# Side-chain substitutions in a minibinder against ZapA

The target is the cell division protein ZapA from Muribaculaceae.

Target sequence: MADNNKVRIWIQLADANQIALSVNPDEEESYRKAEELVNTLWRKWMNRFKDSSEDVLARVAFQFARLYLEAYGENRQVNDFLTDLNQQLDTLLSEDK

Starting binder sequence: SKKEEEEIIAKLNKLKSELKKVIKKSKKTALNFAIAMEIDDPEELKEIAKDFSSFEGQAQEAIDMLEKKLKKSKSKDVKKILKEMIKEVKKNM

Co-folded model of the target and the binder:
């Protein structure tokens, strides 16, 4: 039922073969952004490192995986802080008697 | 009692300070992510750093929570600090 609402896109990472994906239309922009981010870093690192295209792409993949874990960790820390703030404010403000 | 209210005010000011630190850290971390992706264009760097800021993604939730506490507060001094905290969140959106 929802499958007919998807669009087919083709992405290319580095100089690898294109990959066909079926994506929700409202997510297409994020897929294009991800393709751009990977390729931008790959092109810069091809100029910097004396490695094969595949080895440079592996370095890029590791960088983004590490950045993902850091972002996920900070997102949890912010959420935990706001939860704790909410609880502390409830405690402090319940003493307005 | 005045002592109890002064203690509450002191704790609220500490929480406000911690909020400022969390906002500052979130912005710095987002900038560091953009730098790690080696974005050279200053305008693109700003856009990506904004997109990666964990605090900005939760800012409206923080405002909504603080406004609920503001409505429940009876103390003028407590309301003032809560308004300052809301202002800090809005200033960094």
């Amino acid at each position: 039922m929802a499958d007919n609402n998807k669009v087919r896109i083709w992405i290319q990472l580095a100089d690898a073969n294109q990959i066909a994906l079926s994506v929700n239309p409202d997510e297409e922009e994020s897929y294009r952004k991800a393709e751009e981010l990977v390729n931008t870093l790959w092109r810069k690192w091809m100029n910097r490192f004396k490695d094969s295209s595949e080895d440079v792409l592996a370095r890029v993949a590791f960088q983004f995986a590490r950045l993902y874990l850091e972002a996920y960790g900070e997102n949890r820390q912010v959420n935990d802080f706001l939860t704790d703030l909410n609880q502390q404010l409830d405690t402090l403000l319940s003493e307005d008697k | 009692s005045k002592k109890e209210e002064e203690e509450i005010i002191a704790k609220l000011n500490k929480l406000k300070s911690e909020l400022k630190k969390v906002i500052k850290k979130s912005k710095k971390t987002a900038l560091n992510f953009a730098i790690a992706m080696e974005i050279d264009d200053p305008e693109e760097l700003k856009e990506i750093a904004k997109d990666f800021s964990s605090f900005e993604g939760q800012a409206q939730e923080a405002i909504d929570m603080l406004e609920k506490k503001l409505k429940k507060s009876k103390s003028k001094d407590v309301k003032k600090i809560l308004k300052e905290m809301i202002k800090e969140v809005k200033k960094n959106m």

All structures and effects on binding described here are computed estimates, and none has been measured.

## Lys11→Val + Phe33→Tyr + Met37→Tyr

All three positions lie in the binder's first helix. Lys11 rests on target Leu92, Phe33 on target Leu67, Glu70 and Ala71, and Met37 on target Leu37 and Phe64. The predicted verdict on this mutant is a loss.

Val11 keeps its partner. Tyr33 hydrogen-bonds to the backbone of target Ala71 but leaves Glu70, while Tyr37 trades target Leu37 for Leu67. The tyrosines may be too bulky or polar for this largely hydrophobic surface.

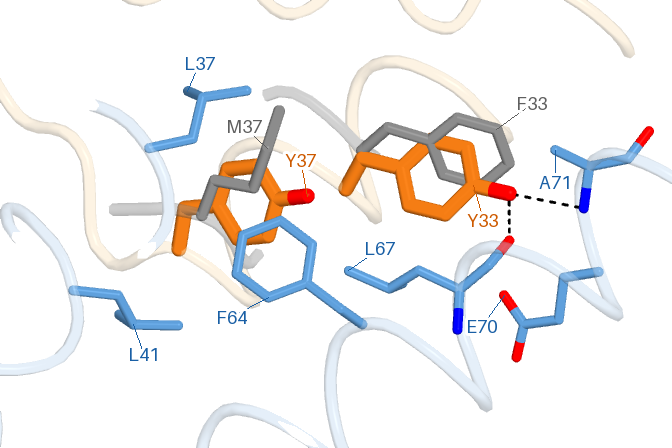
Phe33→Tyr and Met37→Tyr, with old side chains in gray, new ones in orange, and target residues including Leu37, Phe64, Leu67 and Ala71 in blue. Only one of the repeated predictions is pictured each time, with dashes for its possible hydrogen bonds; the text goes by what most predictions agree on, which may be fewer bonds.

## Val22→Phe + Lys25→Asn + Lys69→Leu

In helix 1, Val22 touches target Phe81 and Lys25 hydrogen-bonds to target Gln77. Lys69, in helix 3, lies against target Leu89 and Leu93, hydrogen-bonds to Asn86 and forms a salt bridge with Asp90. Following these substitutions, the binder is predicted to bind much more weakly.

No reliable binding arrangement emerges. Leucine cannot make the lysine's polar bonds, and Phe22 may crowd the interface, but these explanations cannot be separated.

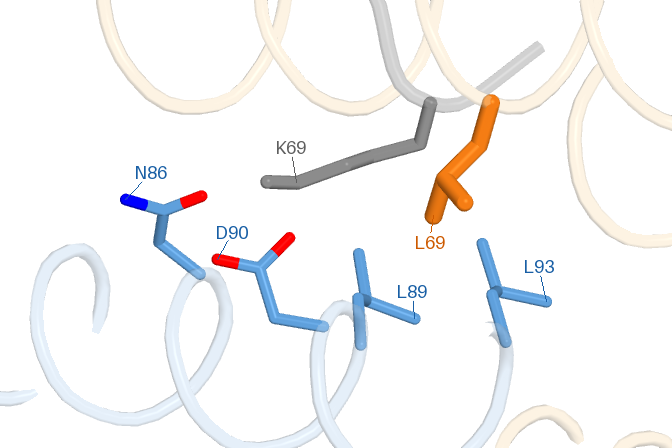
Lys69→Leu, laid onto the parent's pose beside target Asn86, Leu89, Asp90 and Leu93.

## Lys11→Ala + Phe55→Asp + Lys74→Asp

Binder Lys11 contacts target Leu92, Phe55 in helix 3 grazes target Val78 and Leu82, and the loop residue Lys74 has no stable partner. When this mutant is modeled, the complex is destabilized.

Ala11 still reaches target Leu92, but neither aspartate engages the target, and binder Asp40 loses its salt bridge to target Lys44. Replacing an aromatic ring with a charge at position 55 may disturb the binder's own packing.

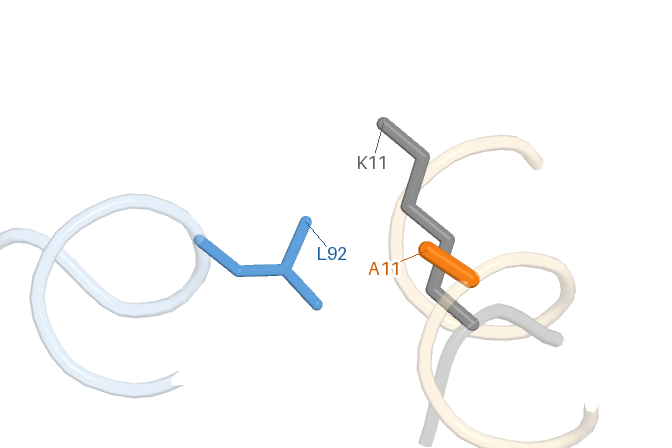
Lys11→Ala next to target Leu92.

## Glu18→Met + Gln58→Met + Lys69→Ile

Glu18 in helix 1 leans on target Phe81. Gln58 in helix 3 hydrogen-bonds to target Asn79 and the Asn75 backbone and touches Val78 and Leu82, while binder Lys69 bonds to target Asn86 and Asp90. Our calculations indicate that the substitutions strongly disfavor complex formation.

The mutant cannot be placed on the target with confidence. Removing the polar groups at positions 58 and 69 plausibly leaves their target partners unsatisfied.

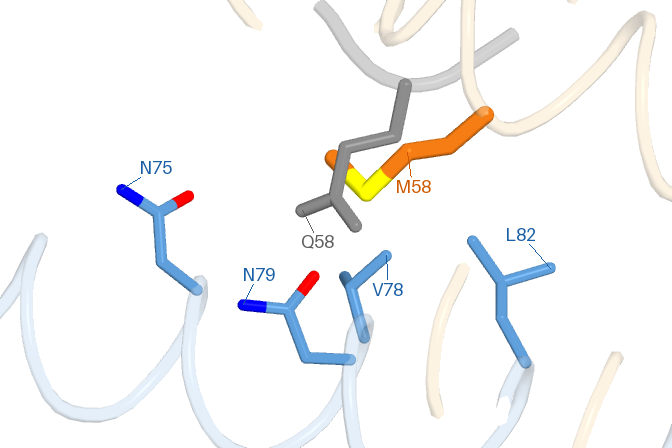
Gln58→Met with target Asn75, Val78, Asn79 and Leu82.

## Ser26→Tyr + Ala36→Leu + Met85→Gly

In helix 1, Ser26 brushes target Glu74, and Ala36 touches target Leu67 while its backbone hydrogen-bonds to Gln63. Met85 in helix 4 rests on target Leu85. All told, this variant is predicted to bind far more weakly.

Its position on the target is uncertain. Tyrosine may not fit at position 26, and glycine both removes a hydrophobic contact and tends to loosen helices, so the leucine need not be responsible.

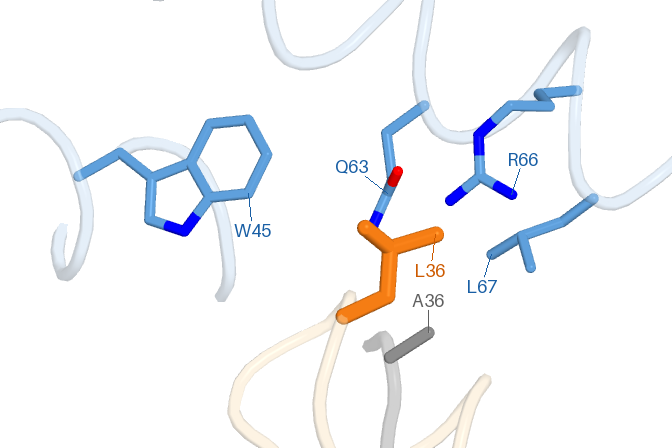
Ala36→Leu, laid onto the parent's pose near target Trp45, Gln63, Arg66 and Leu67.

## Leu12→Glu + Phe55→Met

Leu12 in helix 1 sits against target Leu92, and binder Phe55 lies at the edge of target Val78 and Leu82. The effect of this pair is to reduce predicted binding sharply.

No dependable pose is found. A carboxylate is a poor partner for leucine, which makes Glu12 a likely cause, although Met55 may contribute.

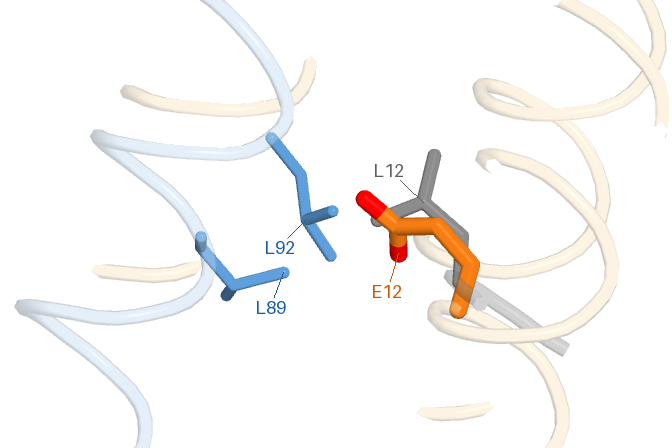
Leu12→Glu near target Leu89 and Leu92.

## Leu12→Glu + Leu15→Phe

Binder Leu12 contacts target Leu92, and Leu15, a helical turn away, meets target Leu85 and Gln88. The computed verdict is a loss.

Glu12 makes no lasting contact, while Phe15 keeps target Leu85 and exchanges Gln88 for Phe81. Both mutants carrying Glu12 fall below the parent, suggesting that this position needs a hydrophobic side chain.

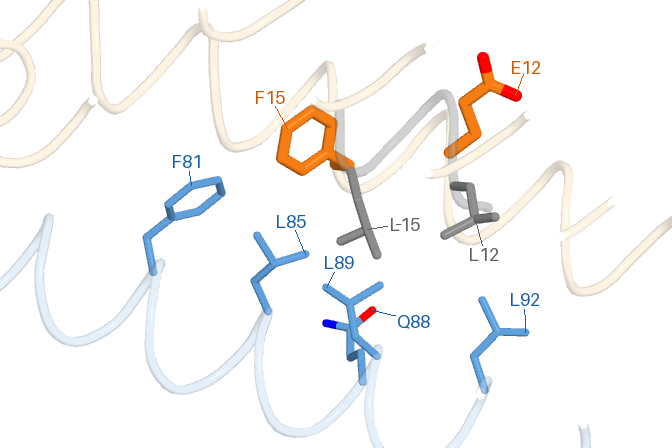
Leu15→Phe and Leu12→Glu with target Phe81, Leu85, Gln88 and Leu92.

## Ala36→Gln + Ser75→Thr

Binder Ala36 touches target Leu67 and bonds to Gln63 through its backbone, whereas Ser75, in the loop after helix 3, has no steady partner. Following these substitutions, the binder is expected to bind more strongly, and this mutant becomes the parent.

Gln36 retains the alanine's contacts and adds a hydrogen bond to target Arg66. Thr75 meets target Asp96, and binder Ile8 reaches target Glu95. An amide able to bond to the arginine probably helps, though the gain belongs to the pair.

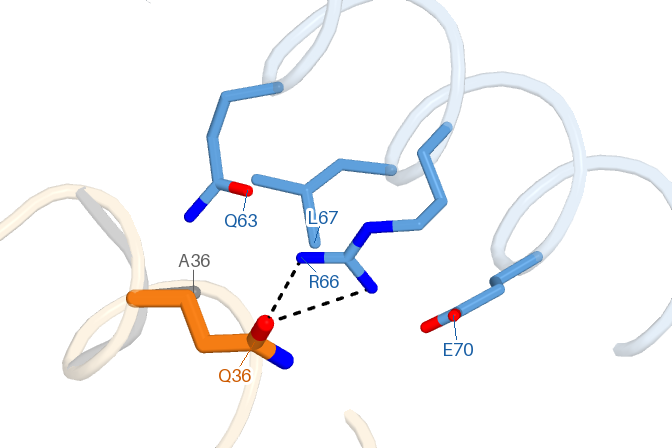
Ala36→Gln with target Gln63, Arg66, Leu67 and Glu70.

## Lys25→Arg + Ser26→Ala + Ile48→Phe

Binder Lys25 hydrogen-bonds to target Gln77, Ser26 skims target Glu74, and Ile48 in helix 2 only just reaches target Leu37. When the mutant is modeled, the complex is essentially unaffected, and the parent is retained.

Arg25 keeps the hydrogen bond and adds a salt bridge to target Glu74, against which Ala26 also settles. Phe48 contacts target Leu37. These additions may be offset as binder Phe33 leaves target Glu70 and binder Ser54 leaves target Glu74.

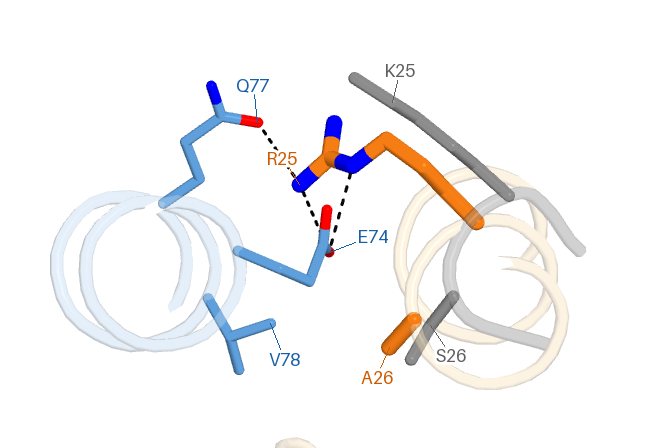
Lys25→Arg and Ser26→Ala with target Glu74, Gln77 and Val78.

## Ile8→Val + Phe52→Leu

Ile8, early in helix 1, lies against target Glu95 and Asp96, and Phe52 in helix 2 grazes target Ala71. Our calculations indicate that the pair is roughly neutral toward complex formation, so it is not carried forward.

Val8 keeps only target Glu95, and Leu52 has no stable contact. The interactions given up appear to be peripheral.

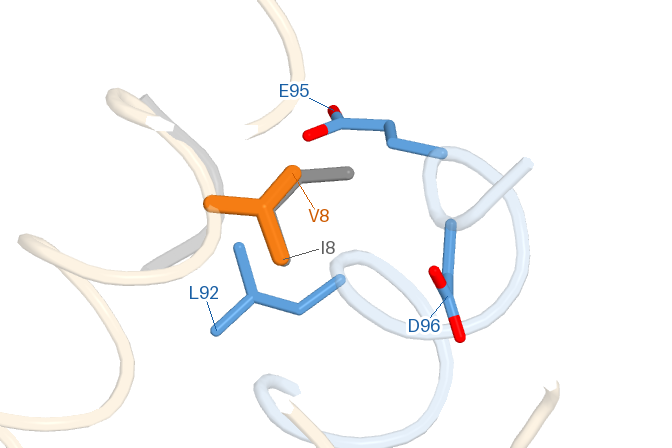
Ile8→Val with target Leu92, Glu95 and Asp96.

## Met37→Ile + Lys74→Trp

Binder Met37 contacts target Leu37 and Phe64, while the loop residue Lys74 now brushes target Asp96 and Lys97. All told, this variant is predicted to bind no differently, and the parent stands.

Ile37 keeps only target Phe64, and Trp74 finds target Leu93. Position 37 seems to tolerate another aliphatic residue, unless the tryptophan is compensating for it.

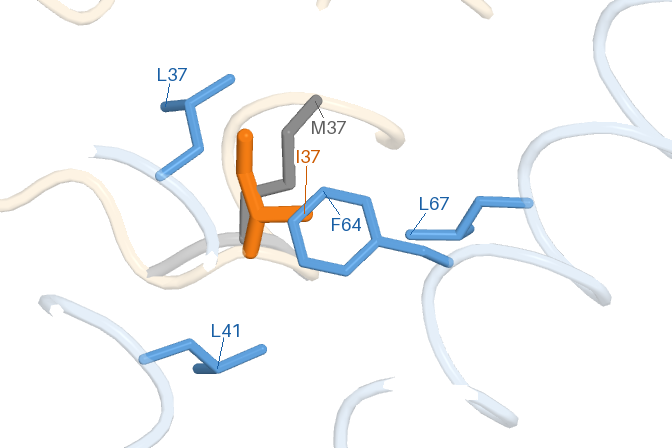
Met37→Ile with target Leu37, Leu41, Phe64 and Leu67.

## Ile8→Leu + Phe33→Val + Glu38→Val

Binder Ile8 touches target Glu95 and Asp96, and Phe33 covers target Leu67, Glu70 and Ala71. Glu38, in the loop after helix 1, hydrogen-bonds to target Trp45 and forms a salt bridge with Arg48. These substitutions greatly reduce predicted binding.

Leu8 exchanges target Glu95 for Leu92, and Val33 reaches only target Leu67. Val38 preserves packing on target Leu41 and a backbone bond to Lys44, but loses Trp45 and Arg48. The missing carboxylate and the reduced coverage at position 33 are both plausible causes.

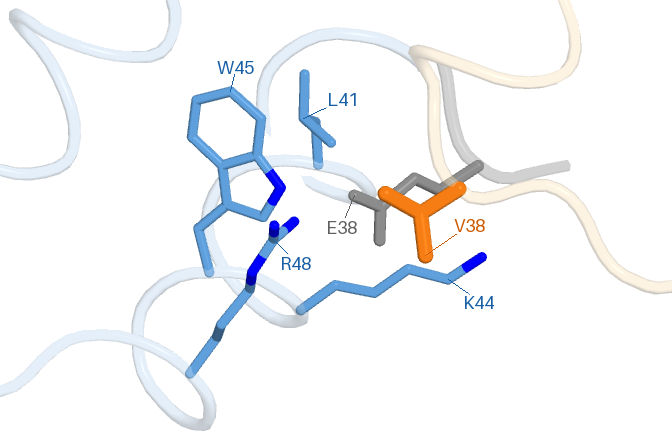
Glu38→Val with target Leu41, Lys44, Trp45 and Arg48.

## Glu38→Leu + Ile39→Val + Val78→His

Binder Glu38 bonds to target Lys44, Trp45 and Arg48, and its loop neighbor Ile39 skims target Leu37. Val78 in helix 4 lightly touches target Leu93 and Asp96. The predicted verdict is a large loss.

Leu38 lies against target Trp45 and Arg48 without polar bonds, and binder Asp40 loses its salt bridge to target Lys44. Val39 grazes that lysine, and His78 meets target Leu93. Both hydrophobic replacements of Glu38 accompany large losses, suggesting that this basic patch needs an acidic partner.

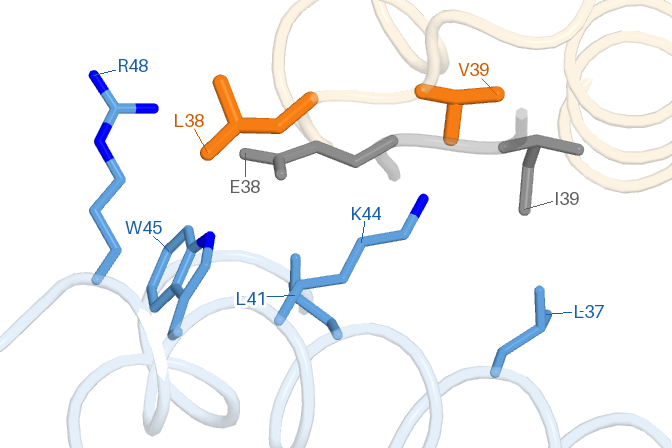
Glu38→Leu and Ile39→Val with target Leu37, Lys44, Trp45 and Arg48.

## Ser26→Ala + Phe33→Ile + Met65→Leu

Binder Ser26 brushes target Glu74, Phe33 spans target Leu67, Glu70 and Ala71, and Met65 in helix 3 rests on target Leu85 and Asn86. Following these substitutions, the binder is predicted to bind more strongly, and the mutant becomes the new parent.

Ala26 sits against target Glu74 and makes a backbone hydrogen bond to it, while binder Lys25 gains a salt bridge to the same glutamate. Ile33 keeps all the phenylalanine's partners, unlike tyrosine or valine, and Leu65 retains only target Asn86. Helix 1 may seat more closely, but Ala26 also appeared in a neutral mutant, and no substitution can take sole credit.

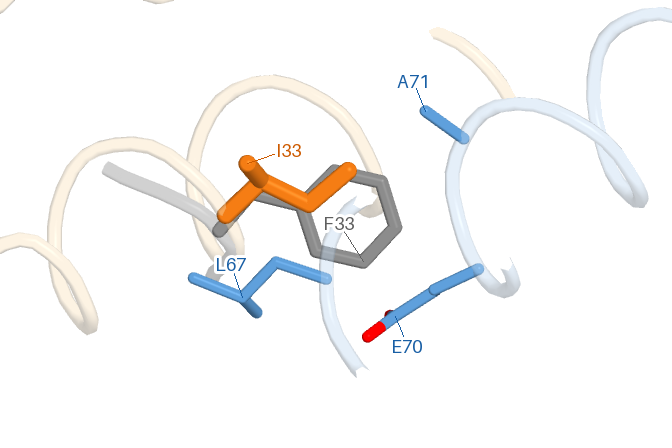
Phe33→Ile with target Leu67, Glu70 and Ala71.

## Val22→Thr + Gln58→Asn + Glu61→Gln

Binder Val22 contacts target Phe81. In helix 3, Gln58 now simply rests on target Val78 and Leu82, and Glu61 grazes that leucine. When the mutant is modeled, the stability of the complex hardly changes, and the parent is kept.

Thr22 and Asn58 preserve the packing, Asn58 hydrogen-bonds to target Asn75, and Gln61 remains marginal. Similar shapes and a retained amide probably explain the tolerance.

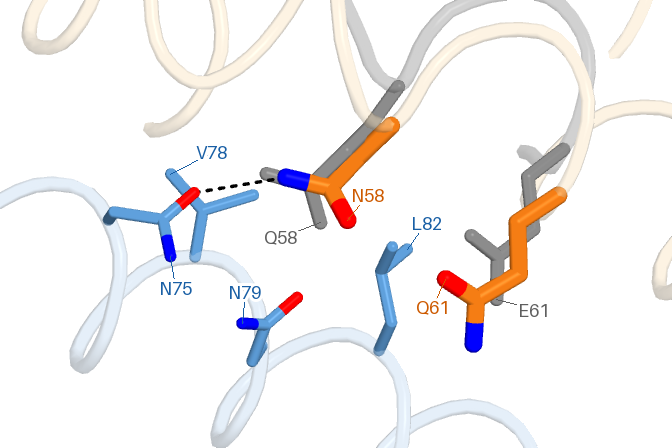
Gln58→Asn and Glu61→Gln with target Asn75, Val78, Asn79 and Leu82.

## Glu7→Arg + Lys69→Gln

Glu7 in helix 1 has no stable partner, whereas binder Lys69 bonds to target Asn86 and Asp90 and lies along Leu89 and Leu93. Our calculations indicate that the pair is about neutral toward complex formation, leaving the parent in place.

Arg7 is likewise unengaged. Gln69 loses target Asn86 but keeps both leucines and hydrogen-bonds to Asp90. Set beside the leucine and isoleucine mutants, this suggests that a polar tip matters more than charge.

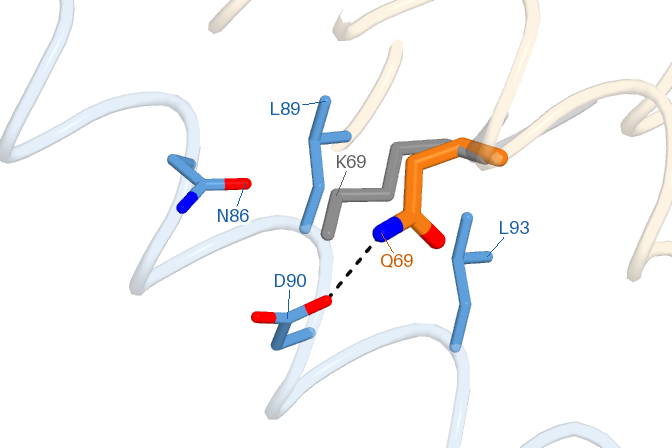
Lys69→Gln with target Asn86, Leu89, Asp90 and Leu93.

## Leu65→Phe + Lys72→Ile

In helix 3, Leu65 touches target Asn86 and Lys72 just reaches target Leu93. All told, this variant is expected to bind much as the parent does, and it is not adopted.

Phe65 spreads over target Leu82, Leu85, Asn86 and Leu89, and Ile72 meets target Leu93. Meanwhile binder Leu15 leaves target Leu89, and binder Lys74 loses a backbone bond to target Asp96, so the added packing may merely displace other contacts.

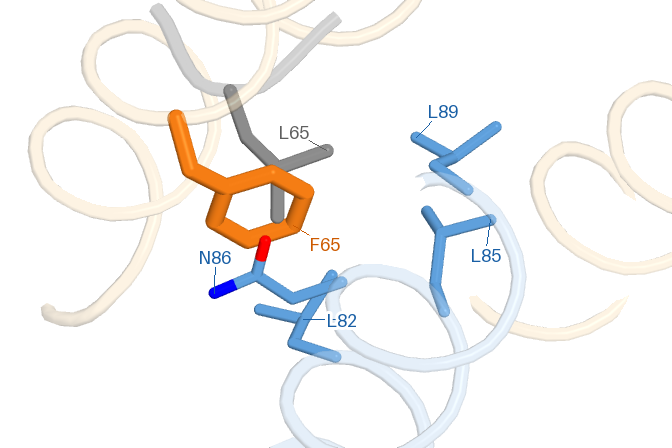
Leu65→Phe with target Leu82, Leu85, Asn86 and Leu89.

## The resulting design and the requirements of ZapA

The best design carries Ser26→Ala + Phe33→Ile + Ala36→Gln + Met65→Leu + Ser75→Thr. It is predicted to bind far better than the starting binder, with a confidently modeled interface.

Final binder sequence: SKKEEEEIIAKLNKLKSELKKVIKKAKKTALNIAIQMEIDDPEELKEIAKDFSSFEGQAQEAIDLLEKKLKKSKTKDVKKILKEMIKEVKKNM

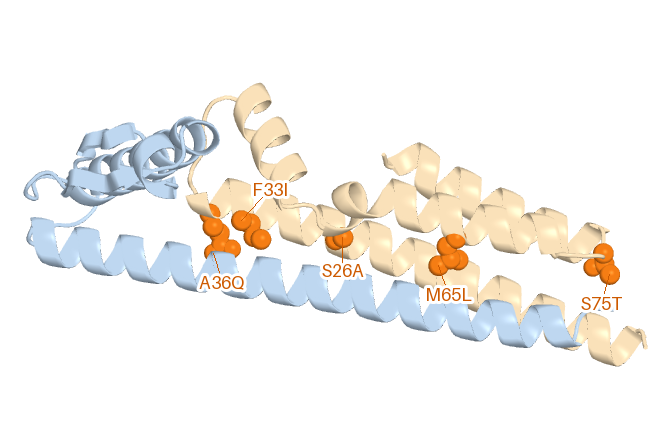
The final complex, with the target in pale blue, the binder in pale orange, and side chains that differ from the start as orange spheres.

The predictions favor hydrophobic packing along the target's helical surface. Binder Leu12, Leu15, Leu19 and Val22 cover target Leu92, Leu89, Leu85 and Phe81, supported by binder Leu82 and Met85. Binder Ile33 and Met37 cover target Phe64, Leu67 and Ala71, and a small residue at position 26 fits against target Glu74.

They also favor matched polar groups around this packing. Binder Glu38 pairs with target Trp45 and Arg48, Asp40 with target Lys44, and Gln36 with target Arg66. A long basic residue at position 25 serves target Glu74 and Gln77, lysine or glutamine at 69 serves target Asp90, and an amide suits position 58.

The models argue against hydrophobic replacements at binder positions 38, 58 and 69, an acid at 12 or 55, bulky rings at 22 or 26, and glycine at 85. Each was tested only alongside other substitutions, so these cautions remain inferences. Extra packing does not by itself ensure better predicted binding, and the favored designs add hydrogen bonds and salt bridges while keeping most of the hydrophobic surface covered.